The target is a bacterial protein-tyrosine-phosphatase.

Target sequence: MSYRILFVCLGNICRSPSAEGVTRVLAQQRGLKGLQFDSAGTGAWHVGEPPYAAMQATALARGYDLSDLRARQVTTEDFDRFDLIVAMDGDNLRDLKGMRPASARAALHLFTHYAPDTTDVGPDHVPDPYYTRDFDGTLDLIESCANGLIDQL

Starting minibinder sequence: QDLFSDENSIKRLLKIAKIKDDDEHDKEALKMLDEYIKDQGIEVTEENKNEVMNRVMKFFDKHFEPLLDTVSPKERQKLMRTLNVMPKGFQ

Predicted starting complex, target first:
């Protein structure tokens, strides 16, 4: 049986496609098998779009090719299709909780739940680089959270 | 000239981004949203509000993106606030 992980942010063009691509590559580098990754957005206004160009460029410079990914909106069916759903921030988490079916089996956590406890002020969410314009800092945090997630698999 | 032409939308978003008081900022952001909906002749219903929200937010996102690389960090924070507030106008 495979273990299926869905990463969710607002637009599915910066944070969640990066989380998907980074975690996939890092899991492969560790030789892990039986993992499946996807991403989606709580909003729909970018549906069908590739990841944001600056996010793609930043990720590619570190060896993460996101070019085949396309934005989609999260659905209630995703709570049956995935074992773990990972929210990038508190607003994503709140929206996911609001749509979660009573029968859902998927676990639901913030991505920063997996972050190592190594800073004076640990982030409590993954910031949206679409607005902060800090694609490198966001990707640093995503790598840290992805390694922490993989450590717990 | 069209009130929500590209140039007029960008100018108004910049004005909103310069409002220091958060309550005043949020009121002006929601006012801009309401005026756009009226300008487009859209009647929002329970059946169409998600589709309308997606269309409207796509319009505002299009006009936010070119600003995000050109404005100050404080103005960028206010633009982010504008985009976080506008979807609440559909609830």

All structures and outcomes described here are computed predictions, and none has been measured in an experiment.

Step 1 makes the edit K58A in helix 3 of the binder, and the variant underperforms the starting design in silico. The lysine only grazes the target's W45 and E49, yet with alanine the binder cannot be placed reliably. Such light contacts do not explain the loss. The starting design remains the incumbent, the best design so far.

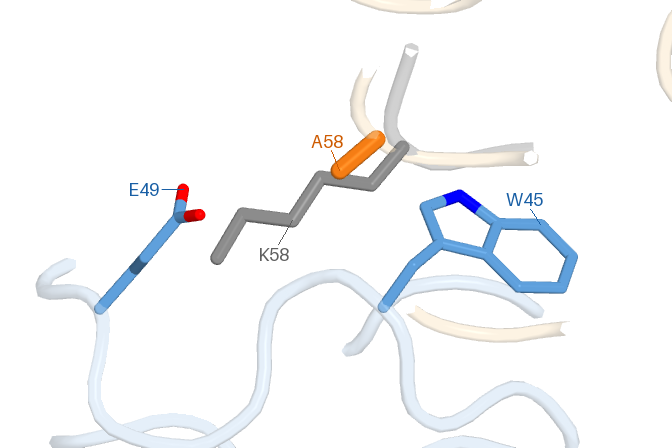
K58A beside the target's W45 and E49, with the old side chain in gray, the new one in orange and target residues in blue. Each close-up shows one of several predicted models, with close polar atoms joined by dashes; the discussion ignores those that don't recur across predictions.

Step 2, M80H in helix 4, is predicted to strengthen binding. Histidine rests against the target's Y131, as methionine does. Elsewhere, binder L83 gains contact with target W45, and binder D61 loses its hydrogen bond to target H46. A polar ring may suit the space beside Y131 better than a flexible, nonpolar chain. M80H is carried forward.

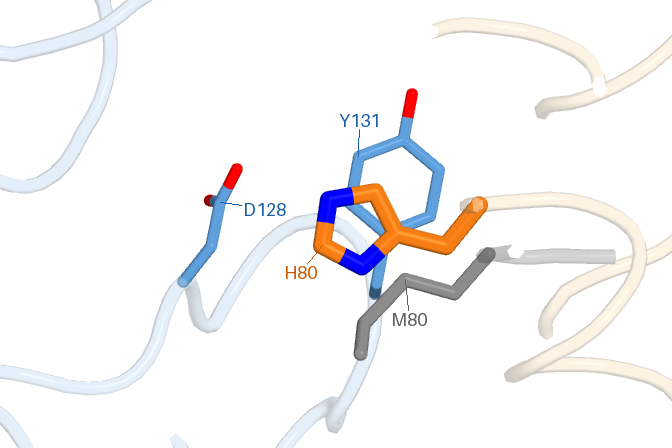
M80H with the target's D128 and Y131.

In step 3, K58Y comes out level with the incumbent in the prediction. In the M80H design, the lysine forms a salt bridge with target E49, whereas tyrosine merely brushes that residue and W45. Binder D61 regains its hydrogen bond to target H46 and binder E65 meets target Y130, which may offset the missing charge pair. The edit is not kept.

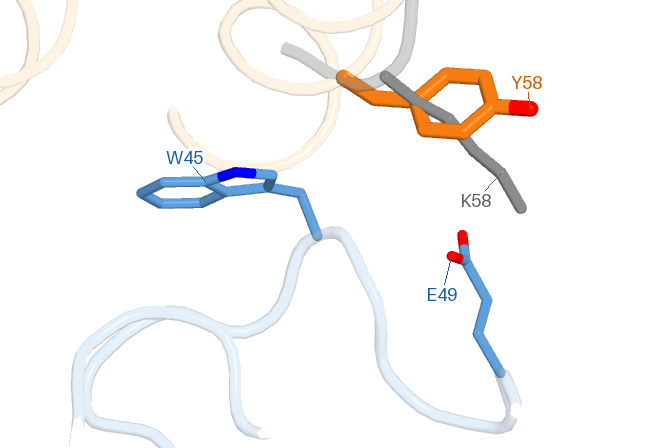
K58Y next to target residues W45 and E49.

Step 4 tries H80K, which leaves predicted binding about the same. Lysine keeps the contact with target Y131, so a ring seems unnecessary here. The hydrogen bond from binder D61 to target H46 returns, but binder L68 loses touch with target R133, and binder K88 sits near the like charge of target R94. Histidine stays.

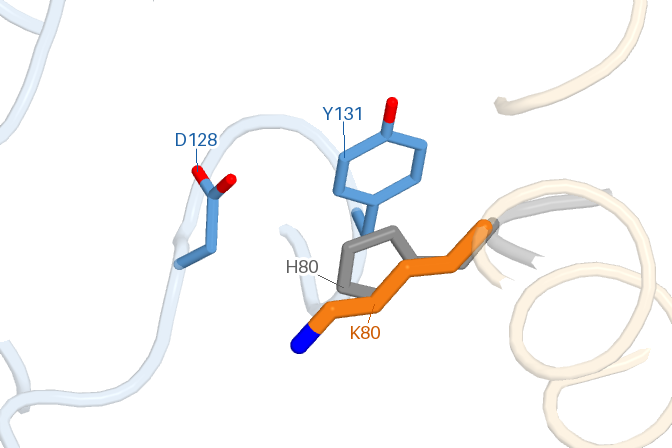
H80K with D128 and Y131 of the target.

With L68Y in helix 3, the step 5 variant is expected to be a weaker binder. The leucine nestles against Y130, Y131 and R133 in a target loop, and tyrosine leaves the complex without a dependable predicted arrangement. Its longer, rigid side chain probably fits this spot poorly.

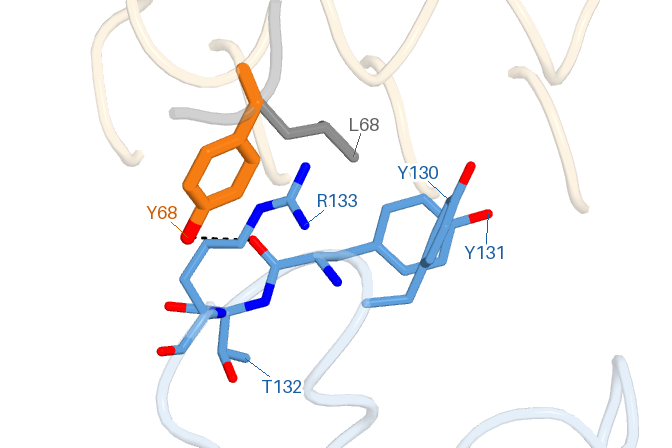
L68Y beside the target's Y130, Y131, T132 and R133.

Step 6, K58L, comes out behind in the prediction. Leucine lies against target W45 but gives up the salt bridge to target E49, and binder L83 loses its own contact with W45. Since tyrosine is tolerated while alanine and leucine are not, position 58 may prefer a long side chain with a polar tip.

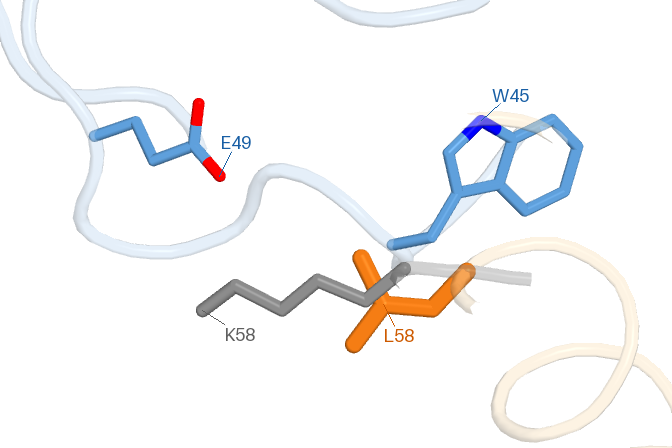
K58L with the target's W45 and E49.

Step 7 introduces P87R in helix 4 and is expected to enhance affinity greatly. Proline hardly reaches target W45, whereas arginine lies against both L10 and W45 and forms a salt bridge with target D95. Binder K88 also pairs with target D91, binder E65 meets target Y130, and binder K58 trades its bridge to E49 for contact with W45. Arginine plausibly suits this patch because its long stem can cover nonpolar surface while its charged end reaches an acid. Removing proline may also steady the helix. The incumbent now carries M80H and P87R.

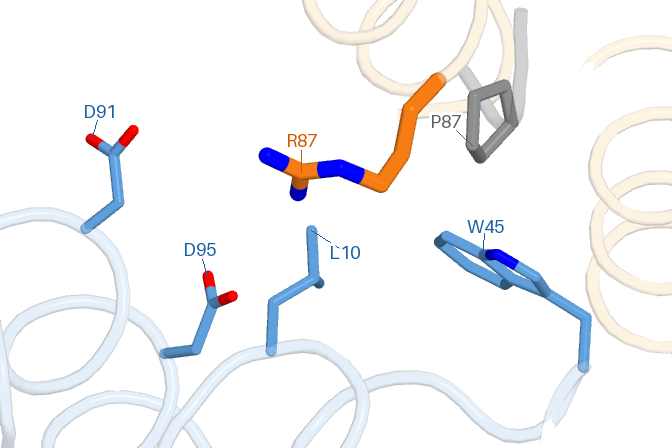
P87R among target residues L10, W45, D91 and D95.

In step 8, L68E underperforms badly in silico. Leucine's packing against the target's Y130, Y131 and R133 gives way to a complex too uncertain to interpret. An acid near R133 might look attractive, but the likely cost is putting a charge where the tyrosine rings favor a nonpolar partner.

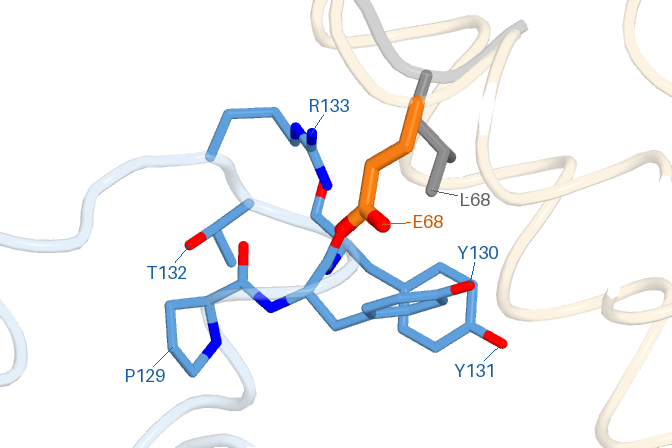
L68E laid onto the earlier design's pose, with the target's P129, Y130, Y131, T132 and R133.

Step 9, D69F in helix 3, is predicted to weaken binding sharply. The aspartate makes a salt bridge with target R133, and no trustworthy binding mode emerges with phenylalanine. Aromatic rings can stack on arginine, but here that appears to be no substitute for an opposite charge.

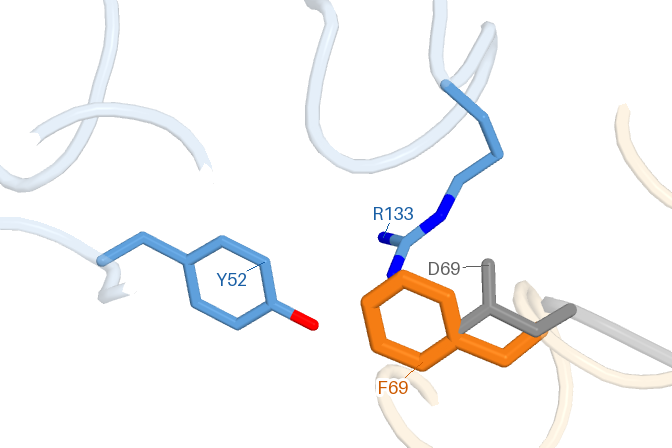
D69F placed on the earlier design's pose, near the target's Y52 and R133.

The edit in step 10 is E65K, also in helix 3, and it is expected to reduce affinity. Glutamate hydrogen-bonds to target Y52 and touches both Y52 and Y130. Lysine retains only the Y130 contact, and binder L68 parts from target R133. A positive charge may be unwelcome so near that arginine.

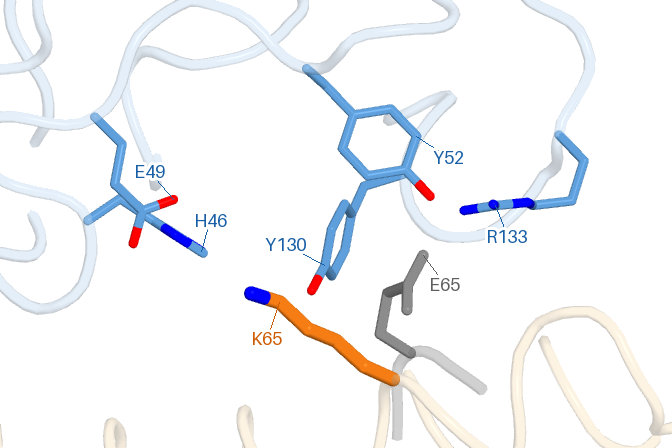
E65K with target residues H46, E49, Y52, Y130 and R133.

Step 11 makes H80L, which falls behind the incumbent in the prediction. Leucine still sits against target Y131, so the contacts do not account for the difference. Histidine and lysine fare alike while methionine and leucine fare worse, suggesting a preference for polar side chains, perhaps because target D128 is nearby.

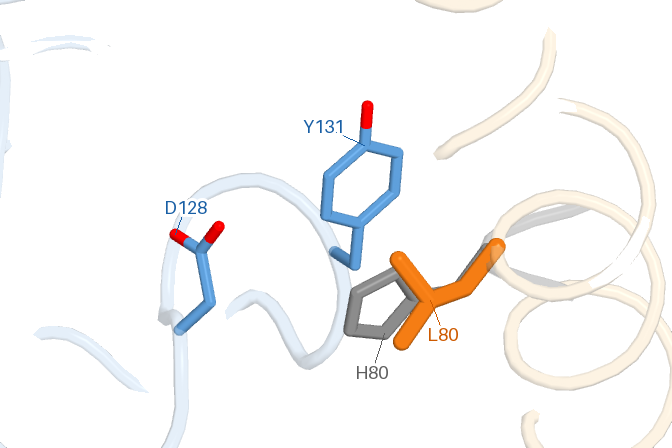
H80L alongside the target's D128 and Y131.

Step 12 applies L68Y with P87R now present, and the result is expected to be a much weaker binder. Tyrosine keeps leucine's contact with target Y130 but loses Y131 and R133. The binder shifts on the target, and its R87 no longer pairs with target D95. Extra bulk at one position thus seems able to disturb another part of the interface.

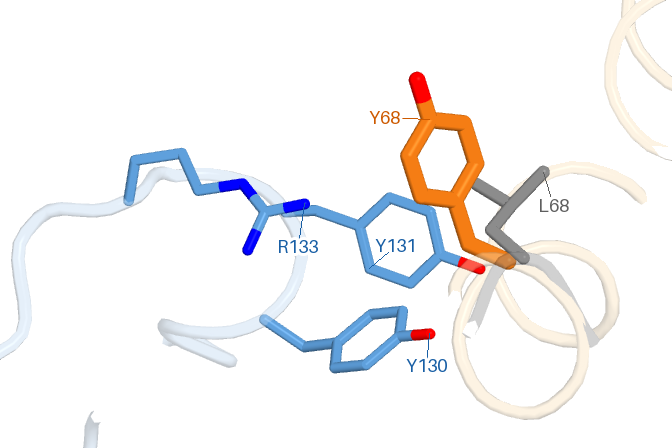
L68Y with the old binder laid onto the new pose, beside the target's Y130, Y131 and R133.

In step 13, D69Y comes out far behind in the prediction. Tyrosine cannot reproduce the aspartate's salt bridge to target R133, and the binder's placement becomes uncertain. Adding a hydroxyl to the ring apparently does not make up for the missing charge.

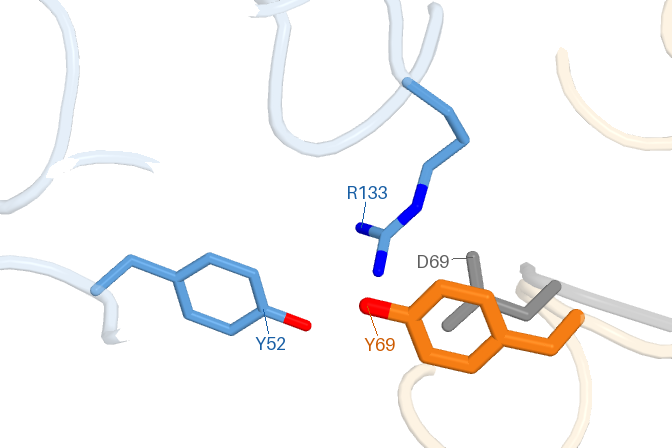
D69Y overlaid on the earlier design's pose, with target residues Y52 and R133.

Step 14, L68R, is expected to reduce affinity substantially. Arginine hydrogen-bonds to target Y52, but it abandons leucine's packing on Y130, Y131 and R133 and brings a positive charge close to R133. Binder D61 and F64 gain contacts with target Y131 and binder Q91 hydrogen-bonds to target D95, while binder E65 leaves target Y130. Lost packing and charge repulsion probably outweigh the additions.

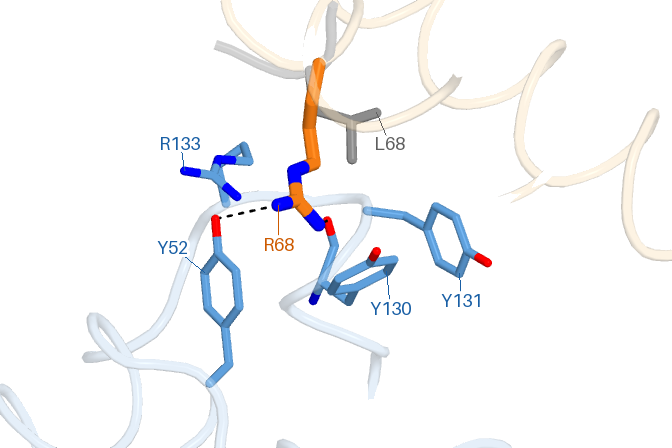
L68R among the target's Y52, Y130, Y131 and R133.

Step 15 brings in E65P, which outperforms the incumbent in silico. Proline keeps the contact with target Y130 and gives up those with Y52, so that hydrogen bond appears dispensable. Binder F64 now settles against target Y131, while binder R76 loses a hydrogen bond to the Y131 backbone. Proline often disrupts helices, but here its compact ring may adjust helix 3 so that F64 fits more closely. E65P joins M80H and P87R.

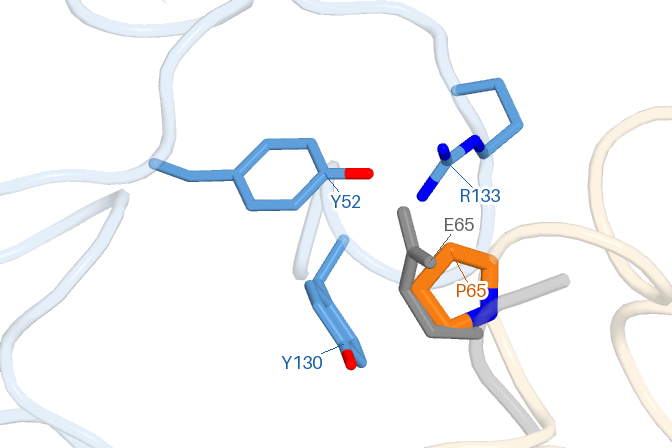
E65P with the target's Y52, Y130 and R133.

In step 16, D69Y is made on the new incumbent and is predicted to weaken binding severely. The salt bridge to target R133 is again removed, and again no reliable complex results. The proline at binder position 65 does not seem to relax the need for this charge pair.

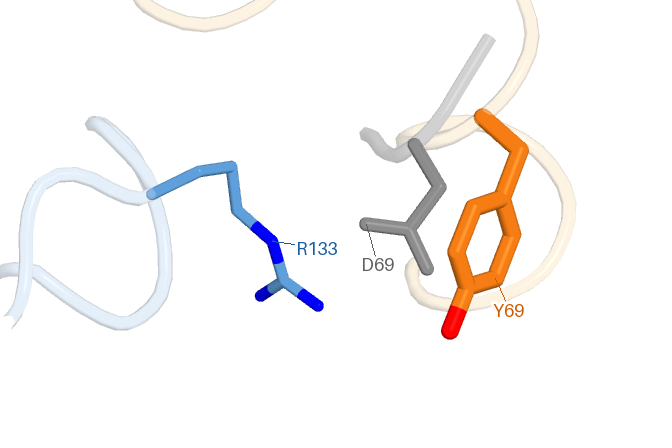
D69Y set onto the earlier design's pose, next to target R133.

Step 17, F64E in helix 3, underperforms by a wide margin in silico. Phenylalanine lies against target Y131, while the glutamate variant has no well-defined position on the target. As with L68E, the probable cause is replacing a nonpolar partner of that tyrosine with a charge that prefers water.

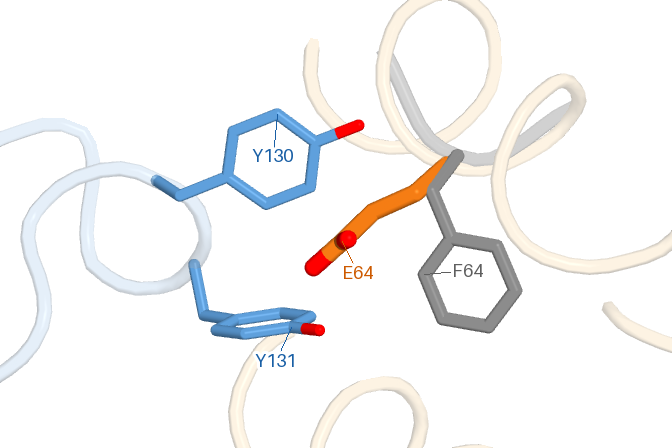
F64E laid onto the earlier design's pose, with the target's Y130 and Y131.

Step 18 makes D61L in helix 3, and it comes out far behind in the prediction. Both side chains touch the target's W45 and Y130, but aspartate's hydrogen bond to Y130 is replaced by one from the binder's backbone. Binder N54 loses its packing and hydrogen bond with target A44, and binder P65 loses target Y130. The small, polar aspartate may help hold the helix in register along the target.

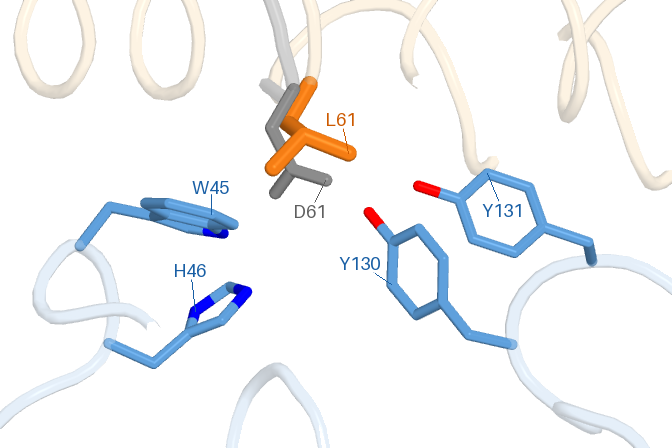
D61L among target residues W45, H46, Y130 and Y131.

The best design overall carries M80H, P87R and E65P, and it is expected to be a much stronger binder than the start.

Final sequence: QDLFSDENSIKRLLKIAKIKDDDEHDKEALKMLDEYIKDQGIEVTEENKNEVMNRVMKFFDKHFPPLLDTVSPKERQKLHRTLNVMRKGFQ

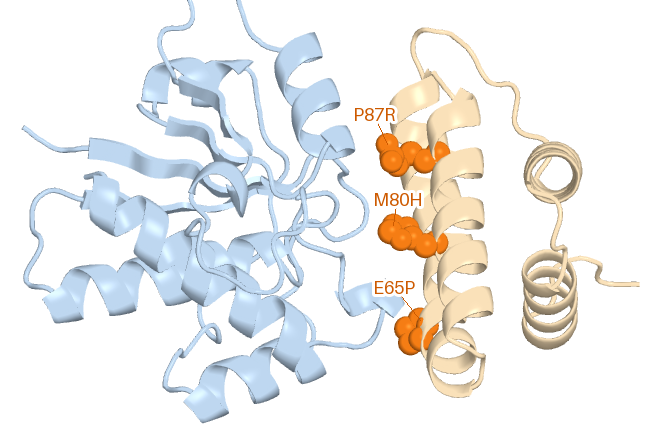
The final complex, with the target in pale blue, the binder in pale orange and the side chains changed by E65P, M80H and P87R as orange spheres.

The predictions favor a binder that covers the target's loop aromatics W45, Y130 and Y131 and pairs with the charges around them. On helix 3, that means nonpolar side chains at F64 and L68 against target Y131, with leucine's size apparently important, and a compact proline at 65 against target Y130. It also means aspartates at 61 and 69, to hydrogen-bond with target Y130 and to pair with target R133, respectively. Position 58 does best with a long, polar-tipped residue such as lysine or tyrosine near target W45 and E49.

On helix 4, the largest predicted gain comes from arginine at 87, which spans target L10, W45 and D95 while binder K88 pairs with target D91. Position 80 favors histidine or lysine beside target Y131. Binder M53, N54, M57, R76 and L83 complete the modelled interface, but their preferences are untested.

The predictions argue against charge or extra bulk at 68, an acid at 64, aromatic rings at 69, lysine at 65, and purely nonpolar side chains at 58, 61 and 80.